A phenylalanine at the end of a helix stood out in the target site, its ring offering a broad nonpolar surface beside a run of small residues. The target was a bacterial protein containing a carboxymuconolactone decarboxylase-like domain, and the binder was a 72-residue minibinder.

Target sequence: MQRIHSVEPDKAQGRTRELLDAAEKTFGTVPNVARVMANSPAVLDSFLALTAAMGGARIGGTLHHQIKLAASEANTCAYCNSILTHLGGQVGMSAADMIEGRKAAASDPRTDAALKFARAVLETRGKVGNGHLSAVRNAGFGDAEVVEIVASVAVACFTNFLNNVADTALDVPRAEPLRA

Starting binder: EPEYERFERYARNLRGMTEEEAKEYLKRNPGERDFFKELLKKQFGIDLDDDDDGDDELVKRVLALIAMFMML

Co-folded model of the target and the binder:
Amino acid sequence: MQRIHSVEPDKAQGRTRELLDAAEKTFGTVPNVARVMANSPAVLDSFLALTAAMGGARIGGTLHHQIKLAASEANTCAYCNSILTHLGGQVGMSAADMIEGRKAAASDPRTDAALKFARAVLETRGKVGNGHLSAVRNAGFGDAEVVEIVASVAVACFTNFLNNVADTALDVPRAEPLRA
Amino acid sequence: EPEYERFERYARNLRGMTEEEAKEYLKRNPGERDFFKELLKKQFGIDLDDDDDGDDELVKRVLALIAMFMML
């Protein structure tokens, strides 16, 4: 059962209404996590600004999405796994590709190295060993991309933590757990 | 090439564009326009006409899909 209220877009006023209107214009709908964030206009505003700016990242949207899948699995966020799986499907990602992403893996060796690095960042809280940094650099990721991978992990953790605290109600089909 | 990788390549071309800029871009790039039309048909059951109203609707839905995938 959800533990933080979802702001009603149609009843919202003032700055909250403006930000929910901006989210609807951007996404075509207002996802439930945005309605949860809307309890704090500062948080919703910051999230929209940050994730819009990350659209220009060198790592690209696909790797960013796969990093979020890996973080969301590691943090056991059912809402996050479900919405990311739903969105990945809408752009043609297979269920198998998304399950690999949740395991911090990919068949493409370059992508796989980035996901292993992202997992190391998650597990060590950023205190990765020199071996992990060398491995991701050897796969062709320079300083800009390494910074972007770290940022993607942090963004995913924010939504993972918020949705776990809120027990955010699903507005998409539930993604199956990976373990029985 | 996987469909989602093609989606990302084409989405990058639209980054930072207004709806009107994206509409004009897709008119000049019918292969990308046709890709997005087929994607919307396959994934959402939306079959858009090749007229000005269909192009407006295509752009709105494509930009929203890009934002959903990349920002959430």

All structures here were modeled, so every effect on binding is a prediction rather than a measurement.

Initially, the binder's fourth helix and terminal Leu72 lay against that ring, target Phe27, and reached across to target His65 and Val91. Its first helix met target Gly61 and Thr62, and its third touched target Gln90 and Val91. Each variant was compared with the working design, the best up to that point.

## Variant 1

L39I/F69M ranked far lower than the start, and no reliable pose emerged. Binder Leu39 had touched target Val91, while Phe69 had spanned Gly61, Thr62, His65 and Val91. A flexible methionine may have replaced that ring poorly, though the branched isoleucine could also have contributed.

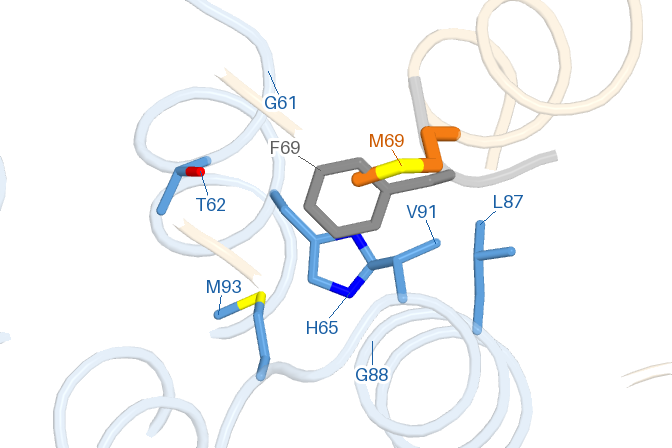
F69M near target Gly61, Thr62, His65 and Val91, with the old side chain gray, the new one orange and target residues blue. In every panel, a dashed line is a polar contact in that particular model; some don't hold up in repeat predictions, and the text doesn't count them.

## Variant 2

E8D scored above the start and became the working design. In the first helix, Asp8 gave up glutamate's contact with target Gly60 but kept the hydrogen bonds to Thr62 and the Gly61 and Thr62 backbone. The shorter side chain probably made them with less flexibility to lose.

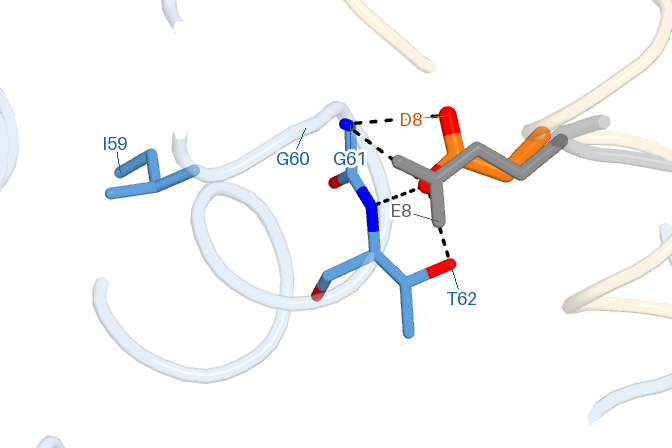
E8D beside target Gly60, Gly61 and Thr62.

## Variant 3

D8N/R12M/A67S/F69R was predicted to be very harmful. Without a dependable pose, the cause stayed unclear. The changes removed the binder's charge near target Thr62, its side-chain bond to the Ala57 backbone and its ring by Val91, and put a hydroxyl beside Phe27.

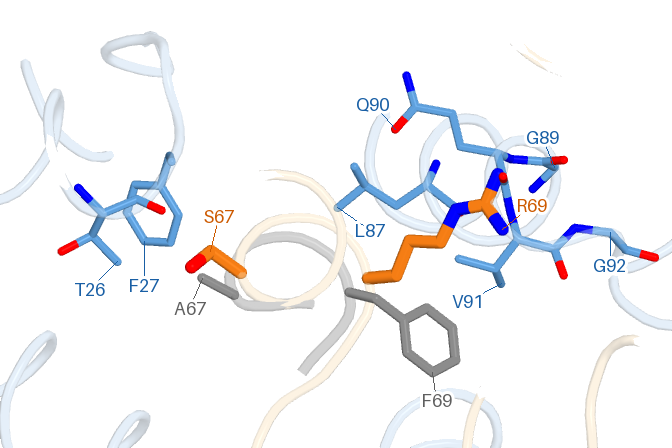
F69R and A67S laid onto the earlier pose, near target Thr26, Phe27 and Val91.

## Variant 4

L39I/M68L ranked much worse than the working design. Binder Ile39 left target Val91 and only grazed Gln90, while Leu68 kept Phe27 but traded Leu87 for Pro31. The binder shifted, and its Asp8 lost hold of target Thr62. Either altered shape might have unseated it.

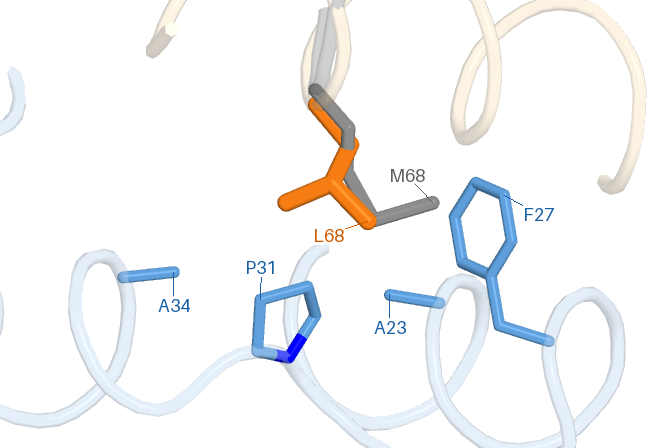
M68L near target Phe27 and Pro31, with the old binder laid onto the new pose.

## Variant 5

F69L/M71I scored far below the working design. Binder Leu69 retained target His65 and Val91 but no longer reached Gly61 or Thr62. Ile71 kept Phe27 and Thr51 and gained Phe47, losing Thr26, Leu48 and Ala52. Both remained hydrophobic, suggesting that reach and shape mattered too.

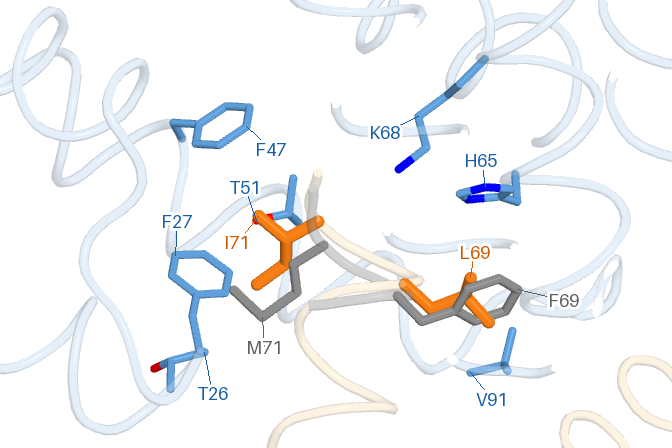
M71I and F69L among target Phe27, Thr51, His65 and Val91.

## Variant 6

With Y4R/L72F, the design ranked much lower. Binder Arg4 formed a salt bridge with target Asp97 but abandoned Val91 and Gly92. At the tail, Phe72 gained target Val33 and Ala34 and lost Leu87. The new contacts apparently failed to offset the losses, but neither change was isolated.

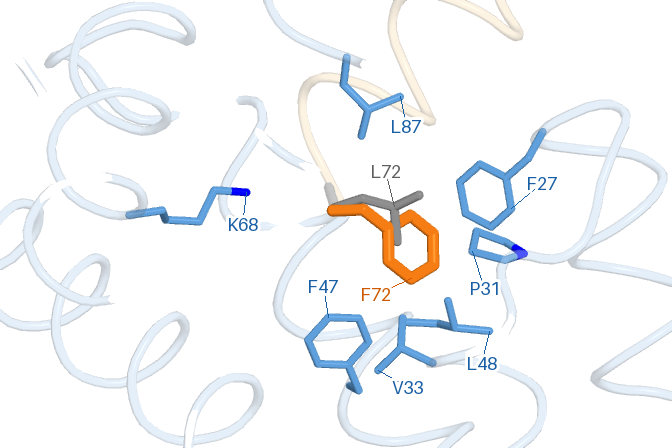
L72F among target Phe27, Pro31, Val33 and Phe47.

## Variant 7

Y4R/R12L/R15N/F69L ranked far worse, with no trustworthy pose. It removed two binder rings from target Val91, along with two arginines that had bonded to the backbone at Ala57 and Gly55. Any of these losses might have mattered.

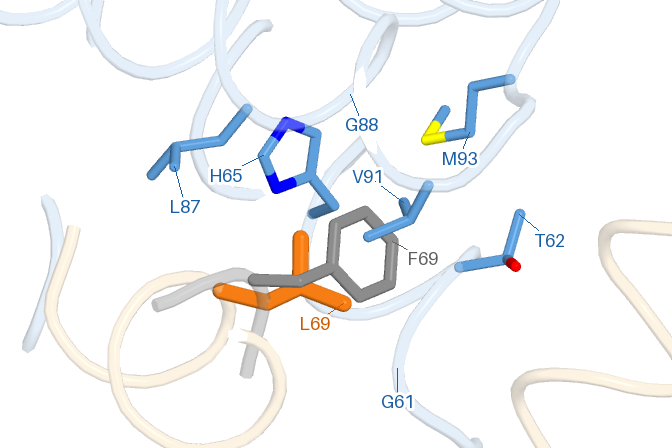
F69L near target Gly61, Thr62, His65 and Val91.

## Variant 8

R12N/A67V was predicted to be strongly harmful. Binder Asn12 made no lasting contact where arginine had reached the target's Ala57 backbone. Val67 touched target Thr26 and Phe27 just as alanine had. Valine's bulk or weaker helix preference could have hurt, but the contacts did not settle it.

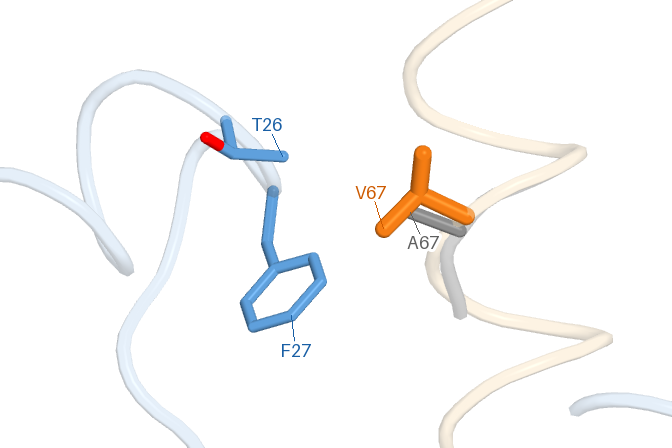
A67V against target Thr26 and Phe27.

## Variant 9

Y4D/R15H/L65A/M68E scored far below the working design and could not be placed with confidence. Binder Asp4 brought negative charge toward target Asp97, and Glu68 brought it toward nonpolar Phe27 and Leu87, both plausible penalties. His15 and Ala65 also shortened side chains that had reached target Gly55 and Val91, respectively.

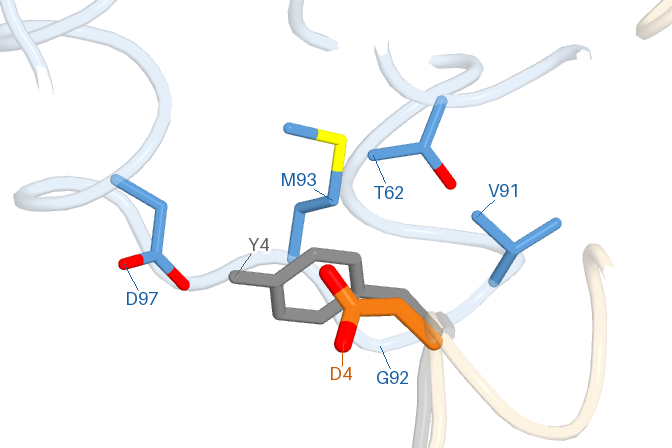
Y4D laid onto the earlier pose, near target Thr62, Val91 and Asp97.

## Variant 10

L65F ranked lower than the working design. In the fourth helix, the ring touched target Gln90 and Val91, as leucine had. Elsewhere, new backbone hydrogen bonds appeared, and target Leu87 exchanged binder Leu72 for Phe69. These contacts offered no clear explanation, though the extra bulk may have fitted poorly.

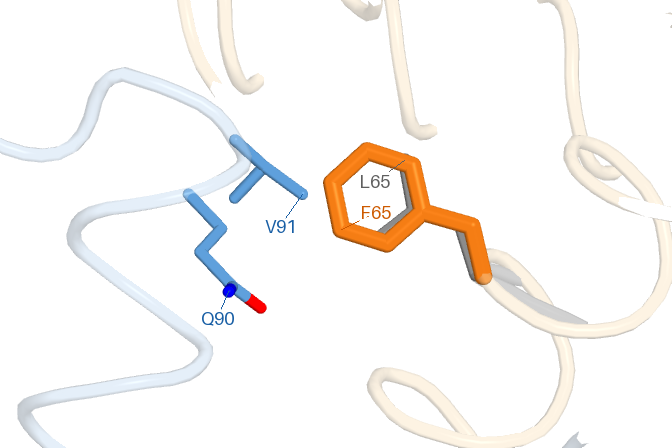
L65F beside target Gln90 and Val91.

## Variant 11

Q43N/A64H was predicted to be helpful and was carried forward. In the third helix, binder Asn43 bonded to the backbone of target Gln90, which glutamine had merely touched. Binder His64 kept alanine's contact with target Phe27, added Gly28 and bonded to the Lys25 backbone. Both suited helix ends, where carbonyls often lack partners, so either could have helped.

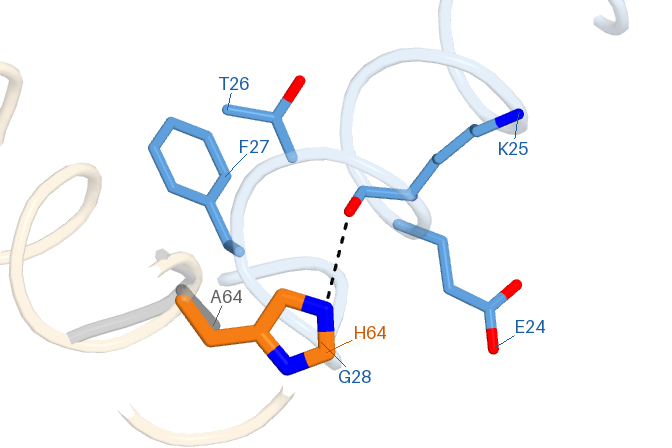
A64H beside target Lys25, Phe27 and Gly28.

## Variant 12

E3M/F44M/M71S/L72F ranked higher still and became the working design. Binder Met3 settled against target Gly92, which glutamate had only brushed, and Met44 preserved the Gln90 contact. Ser71 covered less surface than methionine but hydrogen-bonded to target Thr51. Phe72 kept target Phe27, Pro31 and Phe47 and added Val33 and Ile83, losing Leu87 and a backbone bond to Lys68.

The credit could not be divided. Since L72F had also appeared in variant 6, either Y4R had caused that drop or the ring needed different surroundings, such as the smaller Ser71.

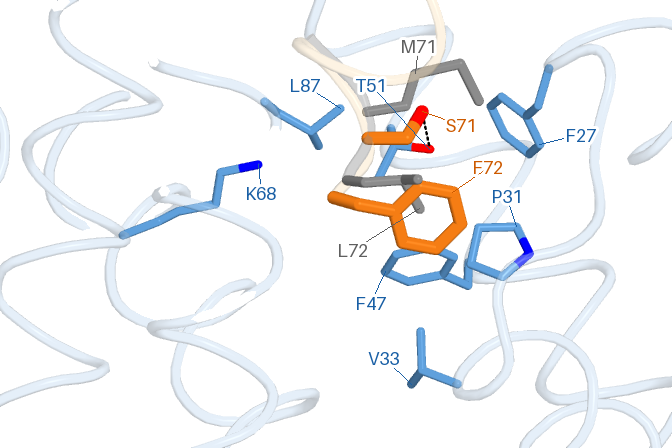
L72F and M71S among target Phe27, Val33, Phe47 and Thr51.

## Variant 13

Y4R/F7L/F69I/S71Q ranked much worse and yielded no convincing pose. Three binder rings around target Val91 disappeared together, and a longer glutamine replaced the serine bonded to Thr51. Stripping that aromatic cluster was a plausible cause.

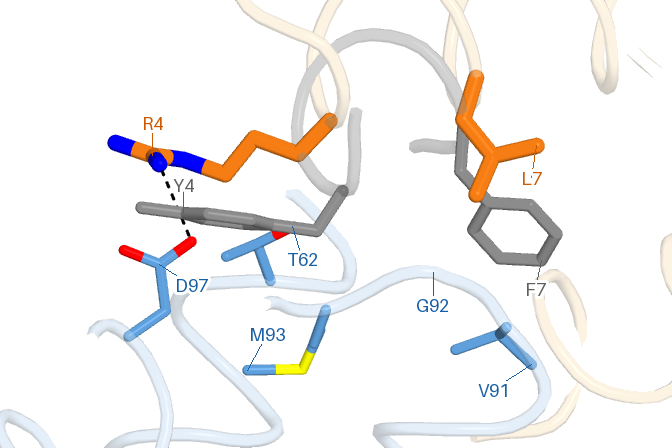
Y4R and F7L near target Thr62, Val91 and Asp97.

## Variant 14

L39F/L65R scored far below the working design. Binder Phe39 still touched target Val91, but Arg65 scarcely met Gln90 or Val91. Binder Tyr4 also lost Val91, and Asn43 lost its bond to Gln90. Added bulk or charge seemed to loosen this patch.

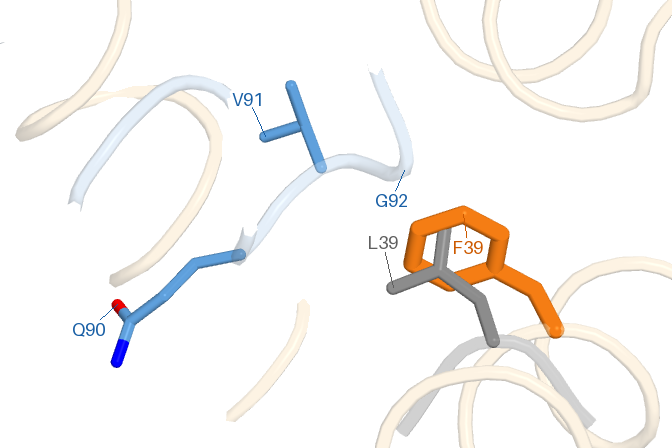
L39F beside target Gln90, Val91 and Gly92.

## Variant 15

M70F/F72K was predicted to do considerable harm. Binder Phe70 kept target Gly55 and Gly61 but lost methionine's contacts with target His64 and Lys68. Lys72 lay against target Ile83 and Leu87, leaving Phe27, Pro31, Val33 and Phe47. A charged chain was probably a poor occupant of this nonpolar pocket.

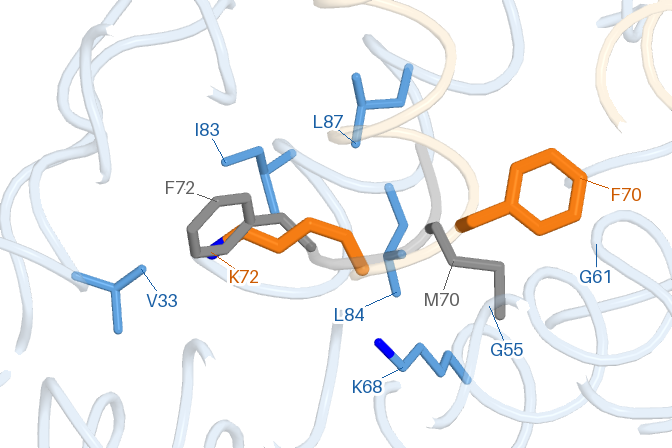
F72K and M70F near target Val33, Gly55, Gly61 and Ile83.

## Variant 16

R15F/L39S ranked about level with the working design, which was retained. In a binder loop, Phe15 covered target Gly55 and Gly56 without arginine's hydrogen bond. Ser39 left target Val91, and binder Asn43 lost its bond to Gln90. These contacts may have been dispensable, unless the ring compensated.

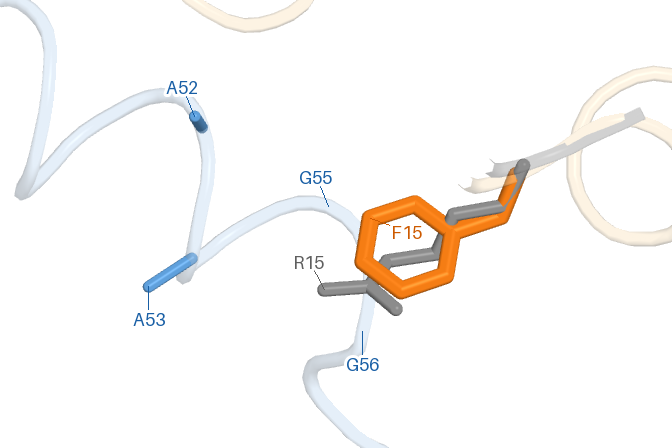
R15F against target Gly55 and Gly56.

## Variant 17

R12K/R15K/F69R/F72W ranked far lower. Binder Lys12 lost arginine's faint contacts, while Lys15 kept the bond to target Gly55. Arg69 bonded to target Thr62 but lost His65 and Leu87. Trp72 touched more of the pocket, including target Ala34 and Met37, yet binder Leu39 and Leu65 left target Val91. Wider contact at the tail may have come at the expense of the overall fit.

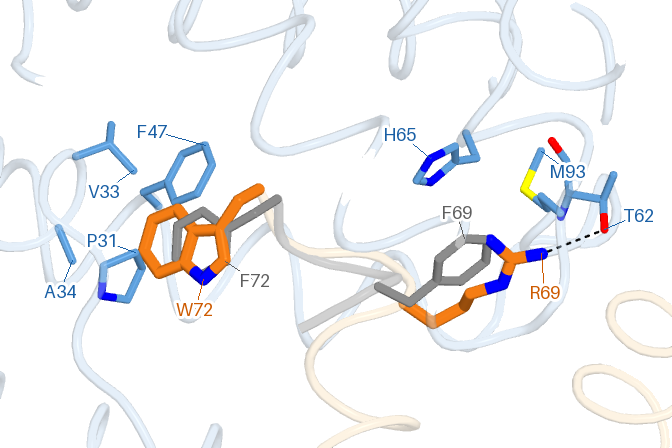
F72W and F69R among target Pro31, Phe47, Thr62 and His65.

## What the predictions favored

The best design was variant 12, carrying E3M/E8D/Q43N/F44M/A64H/M71S/L72F. It ranked far better than the start, with a confidently modeled interface.

Final binder: EPMYERFDRYARNLRGMTEEEAKEYLKRNPGERDFFKELLKKNMGIDLDDDDDGDDELVKRVLHLIAMFMSF

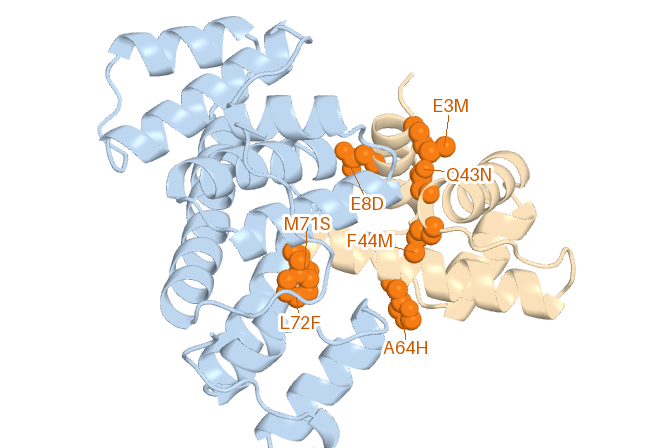
The final complex, with the target pale blue, the binder pale orange and side chains that differ from the start as orange spheres.

The predictions favored two hydrophobic patches. Around target Val91, the binder held Tyr4, Phe7, Leu65 and Phe69. Around target Phe27, it held a small Ala67, a flexible Met68 and Phe72 in the pocket toward Phe47. Every variant replacing Tyr4, Ala67, Met68 or Phe69 ranked far lower, although always with other changes present.

Compact polar side chains accompanied the gains: binder Asp8 at target Gly61 and Thr62, Asn43 at Gln90, His64 at Lys25 and Ser71 at Thr51. Only Asp8 was shown to help on its own. Binder positions 15 and 39 tolerated one paired change.

The modeled results argued against enlarging binder Leu65 and, less directly, against losing the rings around target Val91 or placing charges at binder positions 4, 65, 68, 69 and 72.